Student: The target is a DUF1993 domain-containing protein from Betaproteobacteria. Its site is a largely helical surface bordered by loops, with nonpolar and charged side chains.

Target sequence: MQVPMYELSVPMIINMLENLSKILNKAQRFADKRKIDSTIYINSRLIADMYPLSRQIQIGTDMVRKGIGRLAGKNAPSYSDNEKTIKQLQSRITKTISFLKKIKPAQMAGSENKYIEFYIRDKKFTFKNGEDYLKRWIIPHFFFHVTTTYNILRMNGVNLGKWDFTGKF

Starting minibinder: HESFEEREMREMVQAVDIAVRIIKEGGGLSSEEISRIMKVAFAVLASNGIQPVEKALERLLASFKSGDYSQDDKILDADFDDD

Structure prediction before any mutation:
């Protein structure tokens, strides 16, 4: 049986974004309780040469919004990369969830065989089929950025566990 | 030679490949079960590395078939009670 493109991706991505929103709420509450300016988290990096938390969320949401849009044949909106607060990052997550909730399973039917081509700046990216695009690009990049966000906050002392990442079963 | 980010990405791709194979082997899994497999793969990867991911997902699939989720914390910790 072919992997069902929608079921493999959209509901899980939405749930992970909802979990990420809850993680950001915990981070804000943690900062407020300790009288820490939460913009410290926004600019924090896991490793000095990696992107800060704000960029992790911007890139991660772009990957899934634009990636699922390409697979579903829908133009994803572009957002400016200018968030300076947790509240602004929450808005980006909410808008991304709203876009993804409009995607129907039928719109992704057959996308596993779809040739994928797009540009980032002037560099061309191609994937012979949508299954490889989803499995080797969209999902791994999304999880990398979500995991990195989680680790930045955990490193800063926010009390996060595995259930915050996965949600309860 | 791989940077830290390149190694992490390669392992993320490996985890997805394992998860998709487990989903295909399970057959007839619900959207919620598929989502669980994907999330557990990445949670185990993040905490324990790539090596235990396959065994963790095999245990998770077994829990779906039995309906017994009591061991899910051990699965997430890659804490297998080897017989």
């Amino acid at each position: 049986m072919q992997v069902p493109m929608y079921e493999l991706s959209v509901p899980m991505i939405i749930n992970m974004l909802e979990n990420l929103s809850k993680i950001l709420n915990k981070a804000q509450r943690f900062a407020d309780k300790r009288k820490i300016d939460s913009t410290i988290y926004i600019n924090s990096r896991l490793i000095a040469d990696m992107y800060p938390l704000s960029r992790q969320i911007q890139i991660g949401t772009d990957m899934v919004r634009k990636g699922i849009g390409r697979l579903a044949g829908k133009n994803a909106p572009s957002y400016s990369d200018n968030e300076k607060t947790i509240k602004q990052l929450q808005s980006r997550i909410t808008k991304t969830i709203s876009f993804l909730k409009k995607i129907k399973p039928a719109q992704m039917a057959g996308s596993e065989n779809k040739y994928i081509e797009f540009y980032i700046r002037d560099k061309k990216f191609t994937f012979k089929n949508g299954e490889d695009y989803l499995k080797r690009w969209i999902i791994p990049h999304f999880f990398f950025h979500v995991t990195t966000t989680y680790n930045i906050l955990r490193m800063n002392g926010v009390n996060l566990g595995k259930w915050d990442f996965t949600g309860k079963f | 030679h791989e940077s830290f980010e390149e190694r992490e990405m390669r392992e993320m791709v490996q985890a997805v490949d394992i998860a998709v194979r487990i989903i295909k082997e399970g057959g007839g899994l619900s959207s919620e079960e598929i989502s669980r497999i994907m999330k557990v793969a990445f949670a185990v990867l993040a905490s324990n590395g790539i090596q235990p991911v396959e065994k963790a997902l095999e245990r998770l699939l077994a829990s779906f078939k039995s309906g017994d989720y009591s061991q899910d914390d051990k699965i997430l910790d890659a804490d297998f009670d080897d017989d």

How should I read the outcomes?

Tutor: All structures and outcomes here are computed predictions, not laboratory measurements. Edits are always to the binder, and each variant is compared with the current lead, initially the starting design.

Student: What does D72L do in helix 4?

Tutor: It ranks better and becomes the current lead. The aspartate touches the target's F169, while leucine lies against both F169 and W163. These aromatic rings probably suit a nonpolar neighbour better than a charge, which is costly to shield from water.

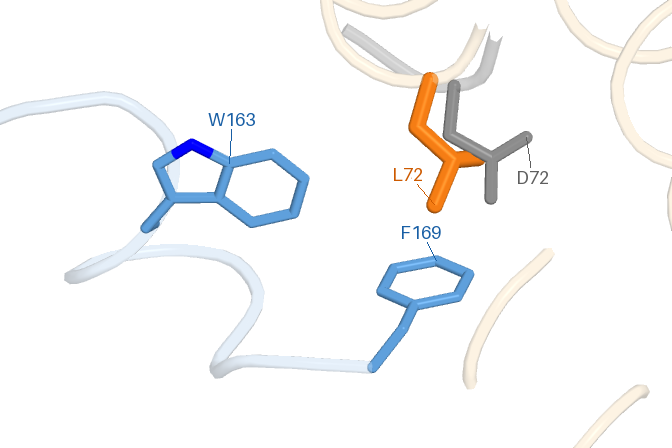
D72L is shown with the old side chain gray, the new one orange, and target W163 and F169 blue. Throughout, dashed lines are the polar contacts of just the one model drawn; the text counts only contacts that most of the models share.

Student: And next door, D73E?

Tutor: The ranking hardly moves, so D73 stays. Aspartate forms a salt bridge with target K162 and a hydrogen bond to W163. The longer glutamate keeps the bridge and rests against the lysine, but drops the hydrogen bond.

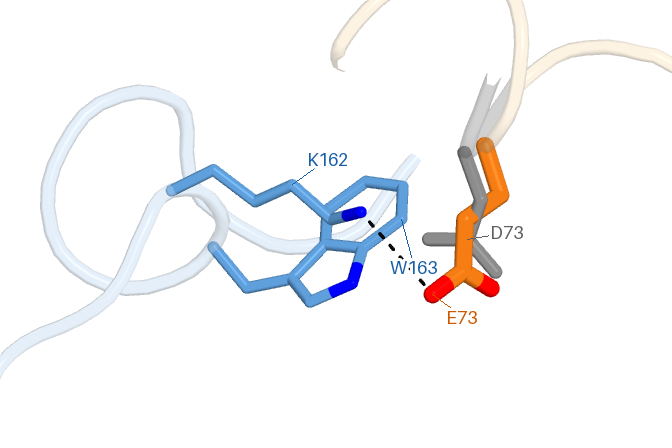
D73E is shown beside target K162 and W163.

Student: What about D17N+L72I?

Tutor: It ranks about the same and is set aside. In helix 1, neutral asparagine gives up the salt bridge to target R136 and only grazes K135. Isoleucine preserves leucine's contacts with target W163 and F169. The binder's D73 also loses its bridge to target K162.

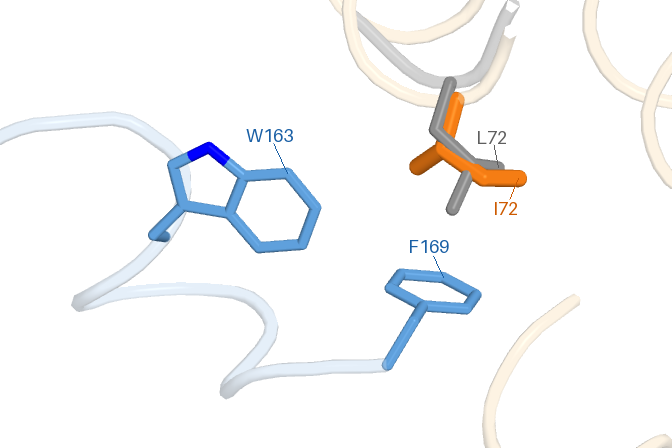
L72I appears with target W163 and F169.

Student: How does V16L fare in helix 1?

Tutor: This edit is expected to reduce affinity, so valine stays. Both side chains meet target K135, I139 and P140. With leucine, however, the binder's D17 loses its bridge to target R136 and its M12 leaves target F144, though a new bridge forms elsewhere. The extra bulk may disturb an already snug fit.

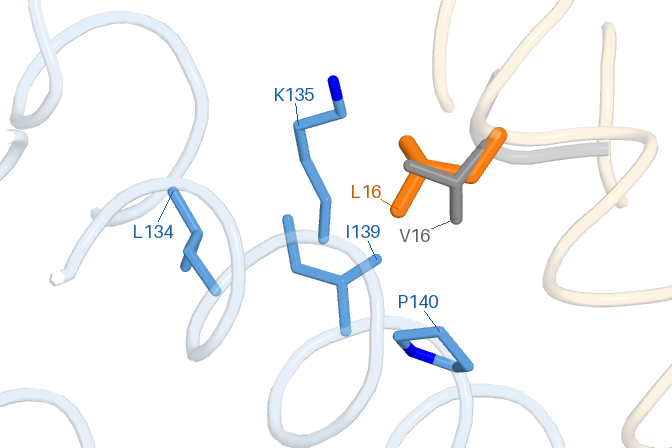
V16L is drawn among target L134, K135, I139 and P140.

Student: What happens with S63P+D77N?

Tutor: The variant ranks worse and is dropped. Position 63, in helix 3, has no lasting target contact before or after, while D77N removes helix 4's salt bridge from that position to target K162. Proline may distort its helix, or the lost charge may matter; this pair alone cannot tell us which.

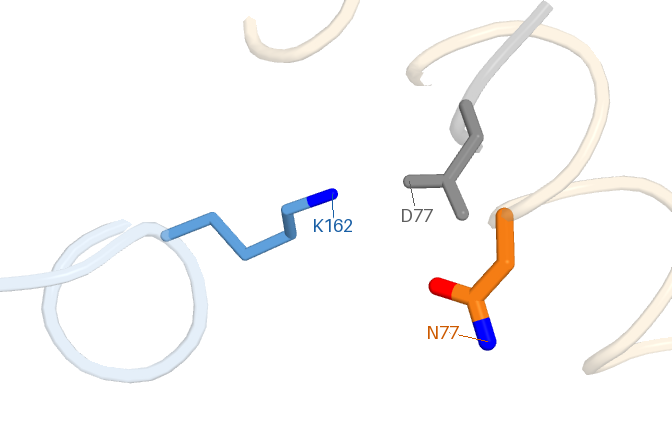
D77N is shown near target K162, with the old binder laid onto the new pose.

Student: And M9Y+S35L?

Tutor: It ranks worse, and neither edit is kept. In helix 1, tyrosine retains methionine's contacts with target P140 and H141 and hydrogen bonds to the R136 backbone, but loses F144. In helix 2, leucine reaches target P11 but sacrifices serine's hydrogen bond to the target's M12 backbone. The binder's F4 also leaves target I47 and M50, suggesting that added bulk shifts the fit.

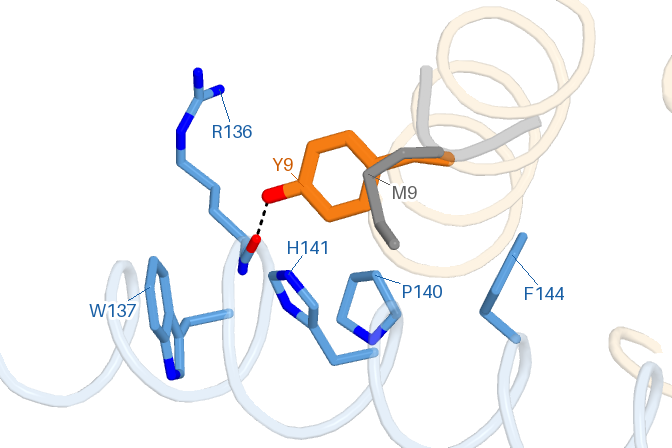
M9Y appears with target R136, W137, P140, H141 and F144.

Student: What does A43Q change in helix 2?

Tutor: Predicted affinity is essentially unchanged, so alanine remains. It touches only target F165, whereas glutamine also reaches K162 and T166. More contacts need not help, perhaps because partly burying an amide has its own cost.

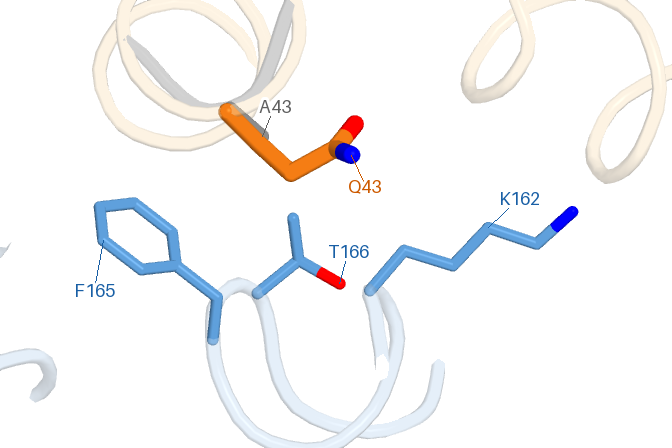
A43Q is shown with target K162, F165 and T166.

Student: How about F4Y+R36F?

Tutor: This pair is expected to enhance affinity, and both edits join D72L in the current lead. In helix 1, tyrosine keeps phenylalanine's contacts with target I47 and M50 and adds L46. In helix 2, arginine meets only target F169, while phenylalanine nestles against W163, T166 and F169, although the binder's V40, L60 and L72 lose touch with that last ring. An aromatic side chain plausibly suits this patch better than a charged one, but neither edit can be credited alone.

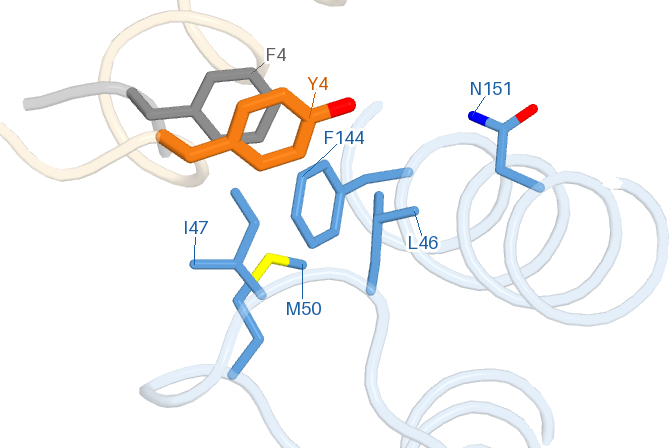
F4Y is drawn with target L46, I47, M50, F144 and N151.

Student: Where does S35Q+L76T land?

Tutor: About level with the current lead, which stands. Glutamine trades the hydrogen bond to the target's M12 backbone for contact with P11. In helix 4, threonine meets target K162 and W163 just as leucine does, so a smaller side chain seems tolerable there.

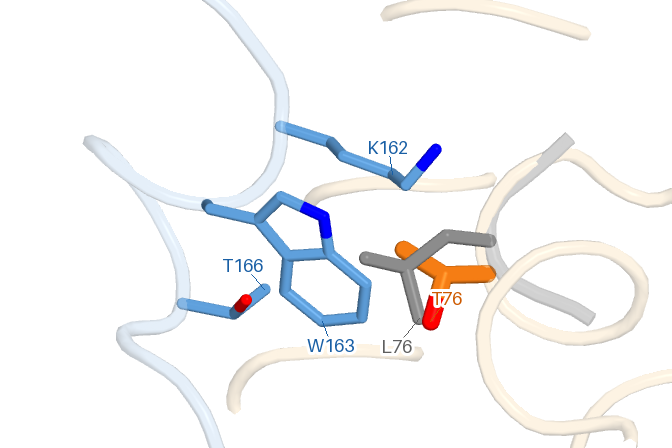
L76T appears beside target K162, W163 and T166.

Student: And Y4R+F42Y?

Tutor: There is no clear change in rank, so neither is adopted. Arginine merely brushes target I47, giving up tyrosine's fit against L46, I47 and M50. At position 42 in helix 2, either ring sits against target I139, F143 and F165. The contacts don't explain why the loss at position 4 is tolerated.

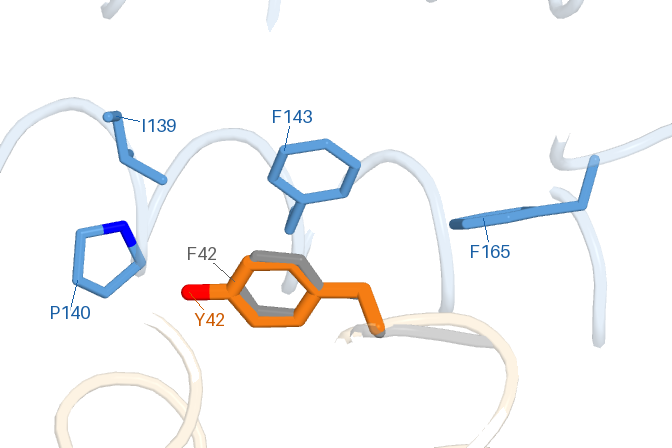
F42Y is shown among target I139, P140, F143 and F165.

Student: What comes of M9V+I23F, both in helix 1?

Tutor: The variant ranks much the same and is not carried forward. The shorter valine keeps target H141 and F144 but loses P140. Phenylalanine keeps isoleucine's contact with target V3 and adds L8. The edits might offset each other, or each might matter little.

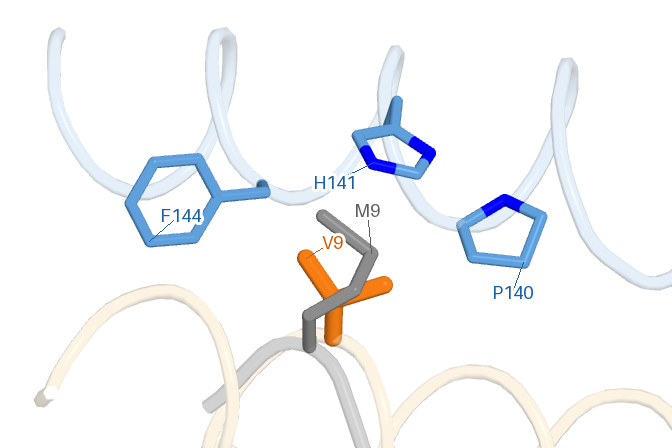
M9V is drawn beside target P140, H141 and F144.

Student: What about I23V+F64L?

Tutor: Expected affinity holds steady, and so does the current lead. Valine still reaches target V3, and leucine in helix 3 still meets target F169. Smaller nonpolar side chains appear sufficient for both contacts.

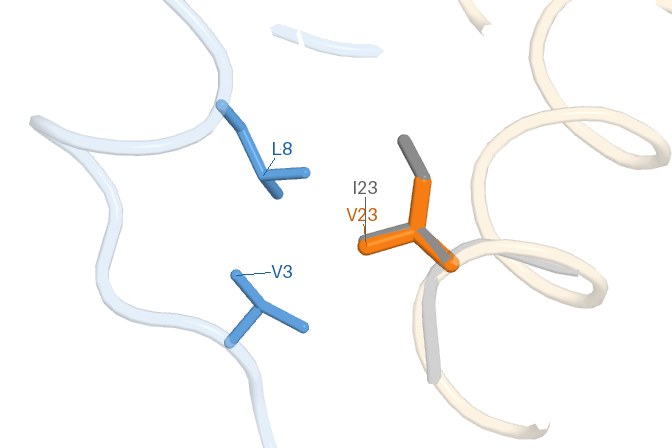
I23V appears with target V3 and L8.

Student: How does E5D+A46Q compare?

Tutor: It is roughly a tie, and both edits are left behind. In helix 1, glutamate lies along target M50 and F144, whereas the shorter aspartate makes no consistent contact. In helix 2, alanine only skims target T147, while glutamine settles against T147 and Y150. That gain may balance the loss.

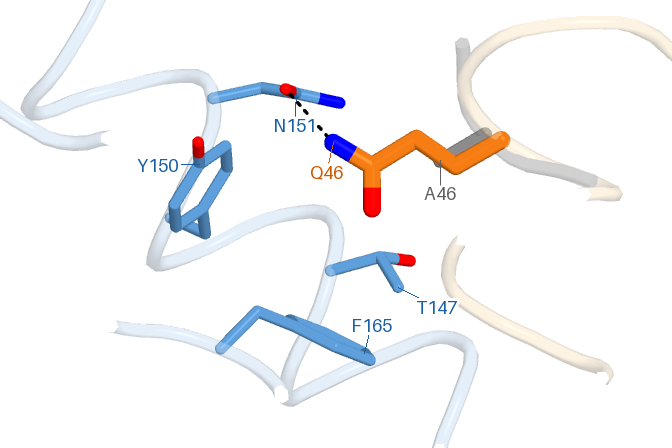
A46Q is shown with target T147, Y150, N151 and F165.

Student: What does D77N do by itself?

Tutor: It ranks about the same, so aspartate stays. The salt bridge to target K162 fades to a glancing contact, while the binder's N48 gains a hydrogen bond to that lysine. This points toward proline as the problem in S63P+D77N, although the current lead has changed between the two comparisons.

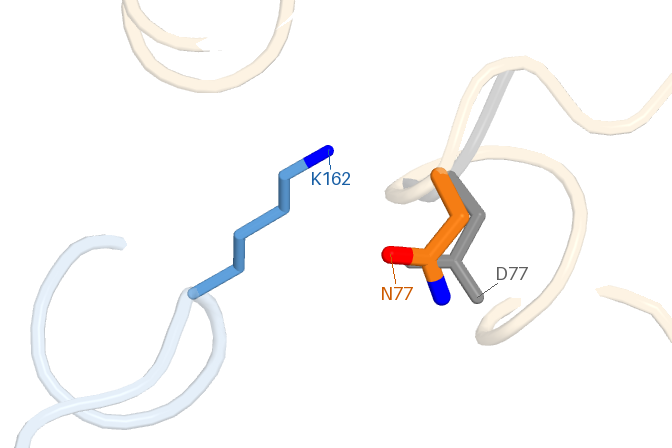
D77N is drawn near target K162.

Student: And F64M?

Tutor: Little changes in predicted affinity, and phenylalanine is retained. Methionine takes over its contact with target F169, again suggesting that this position can do without a ring.

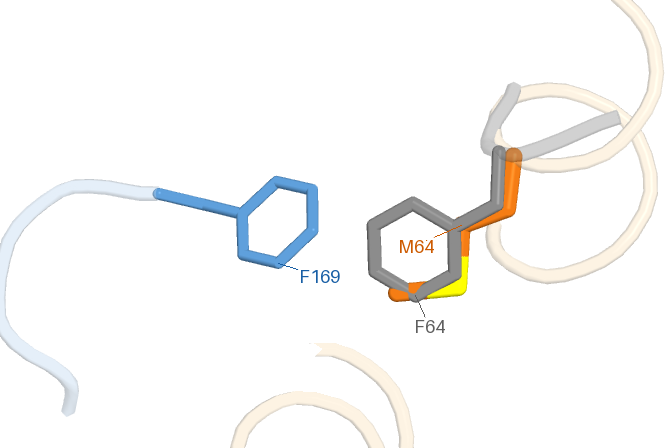
F64M appears beside target F169.

Student: Which design is best overall?

Tutor: The one carrying F4Y+R36F+D72L. It ranks far better than the start, and its interface is predicted with confidence.

Its sequence: HESYEEREMREMVQAVDIAVRIIKEGGGLSSEEISFIMKVAFAVLASNGIQPVEKALERLLASFKSGDYSQLDKILDADFDDD

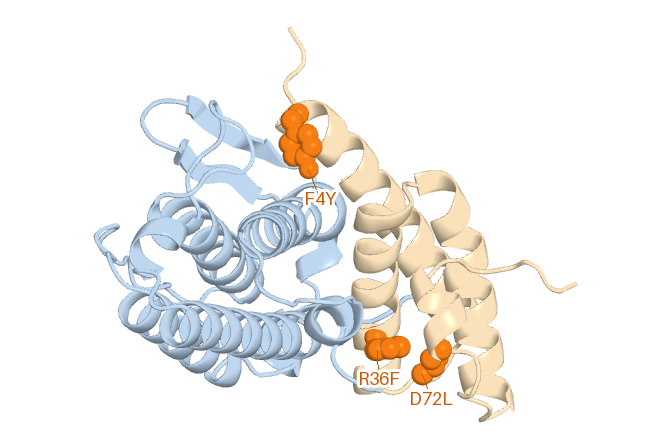
The whole complex shows the target in pale blue and the binder in pale orange, with the F4Y, R36F and D72L side chains as orange spheres.

Student: So what does this target want from a binder?

Tutor: The predictions favor nonpolar cover for the target's W163 and F169. That means leucine over aspartate at binder position 72, and phenylalanine at 36, which is assessed only together with tyrosine at 4, against the target's L46, I47 and M50.

At the centre, the binder's M9, M12, V13, V16, M38 and F42 present a hydrophobic face to target I139, P140, F143 and F144. Around it, the binder's S35 hydrogen bonds to the target's M12 backbone, and its K39 to target N15 and the T166 backbone. The binder's acidic D17 and D77 pair with target R136 and K162, respectively, though neither bridge appears essential. Binder positions 23 and 64 accept several nonpolar side chains.

The predictions favor keeping valine at 16 rather than the larger leucine, avoiding the bulky M9Y+S35L combination, and probably leaving proline out of helix 3. Reaching for extra contacts with glutamine along helix 2 brings no clear predicted benefit in these variants.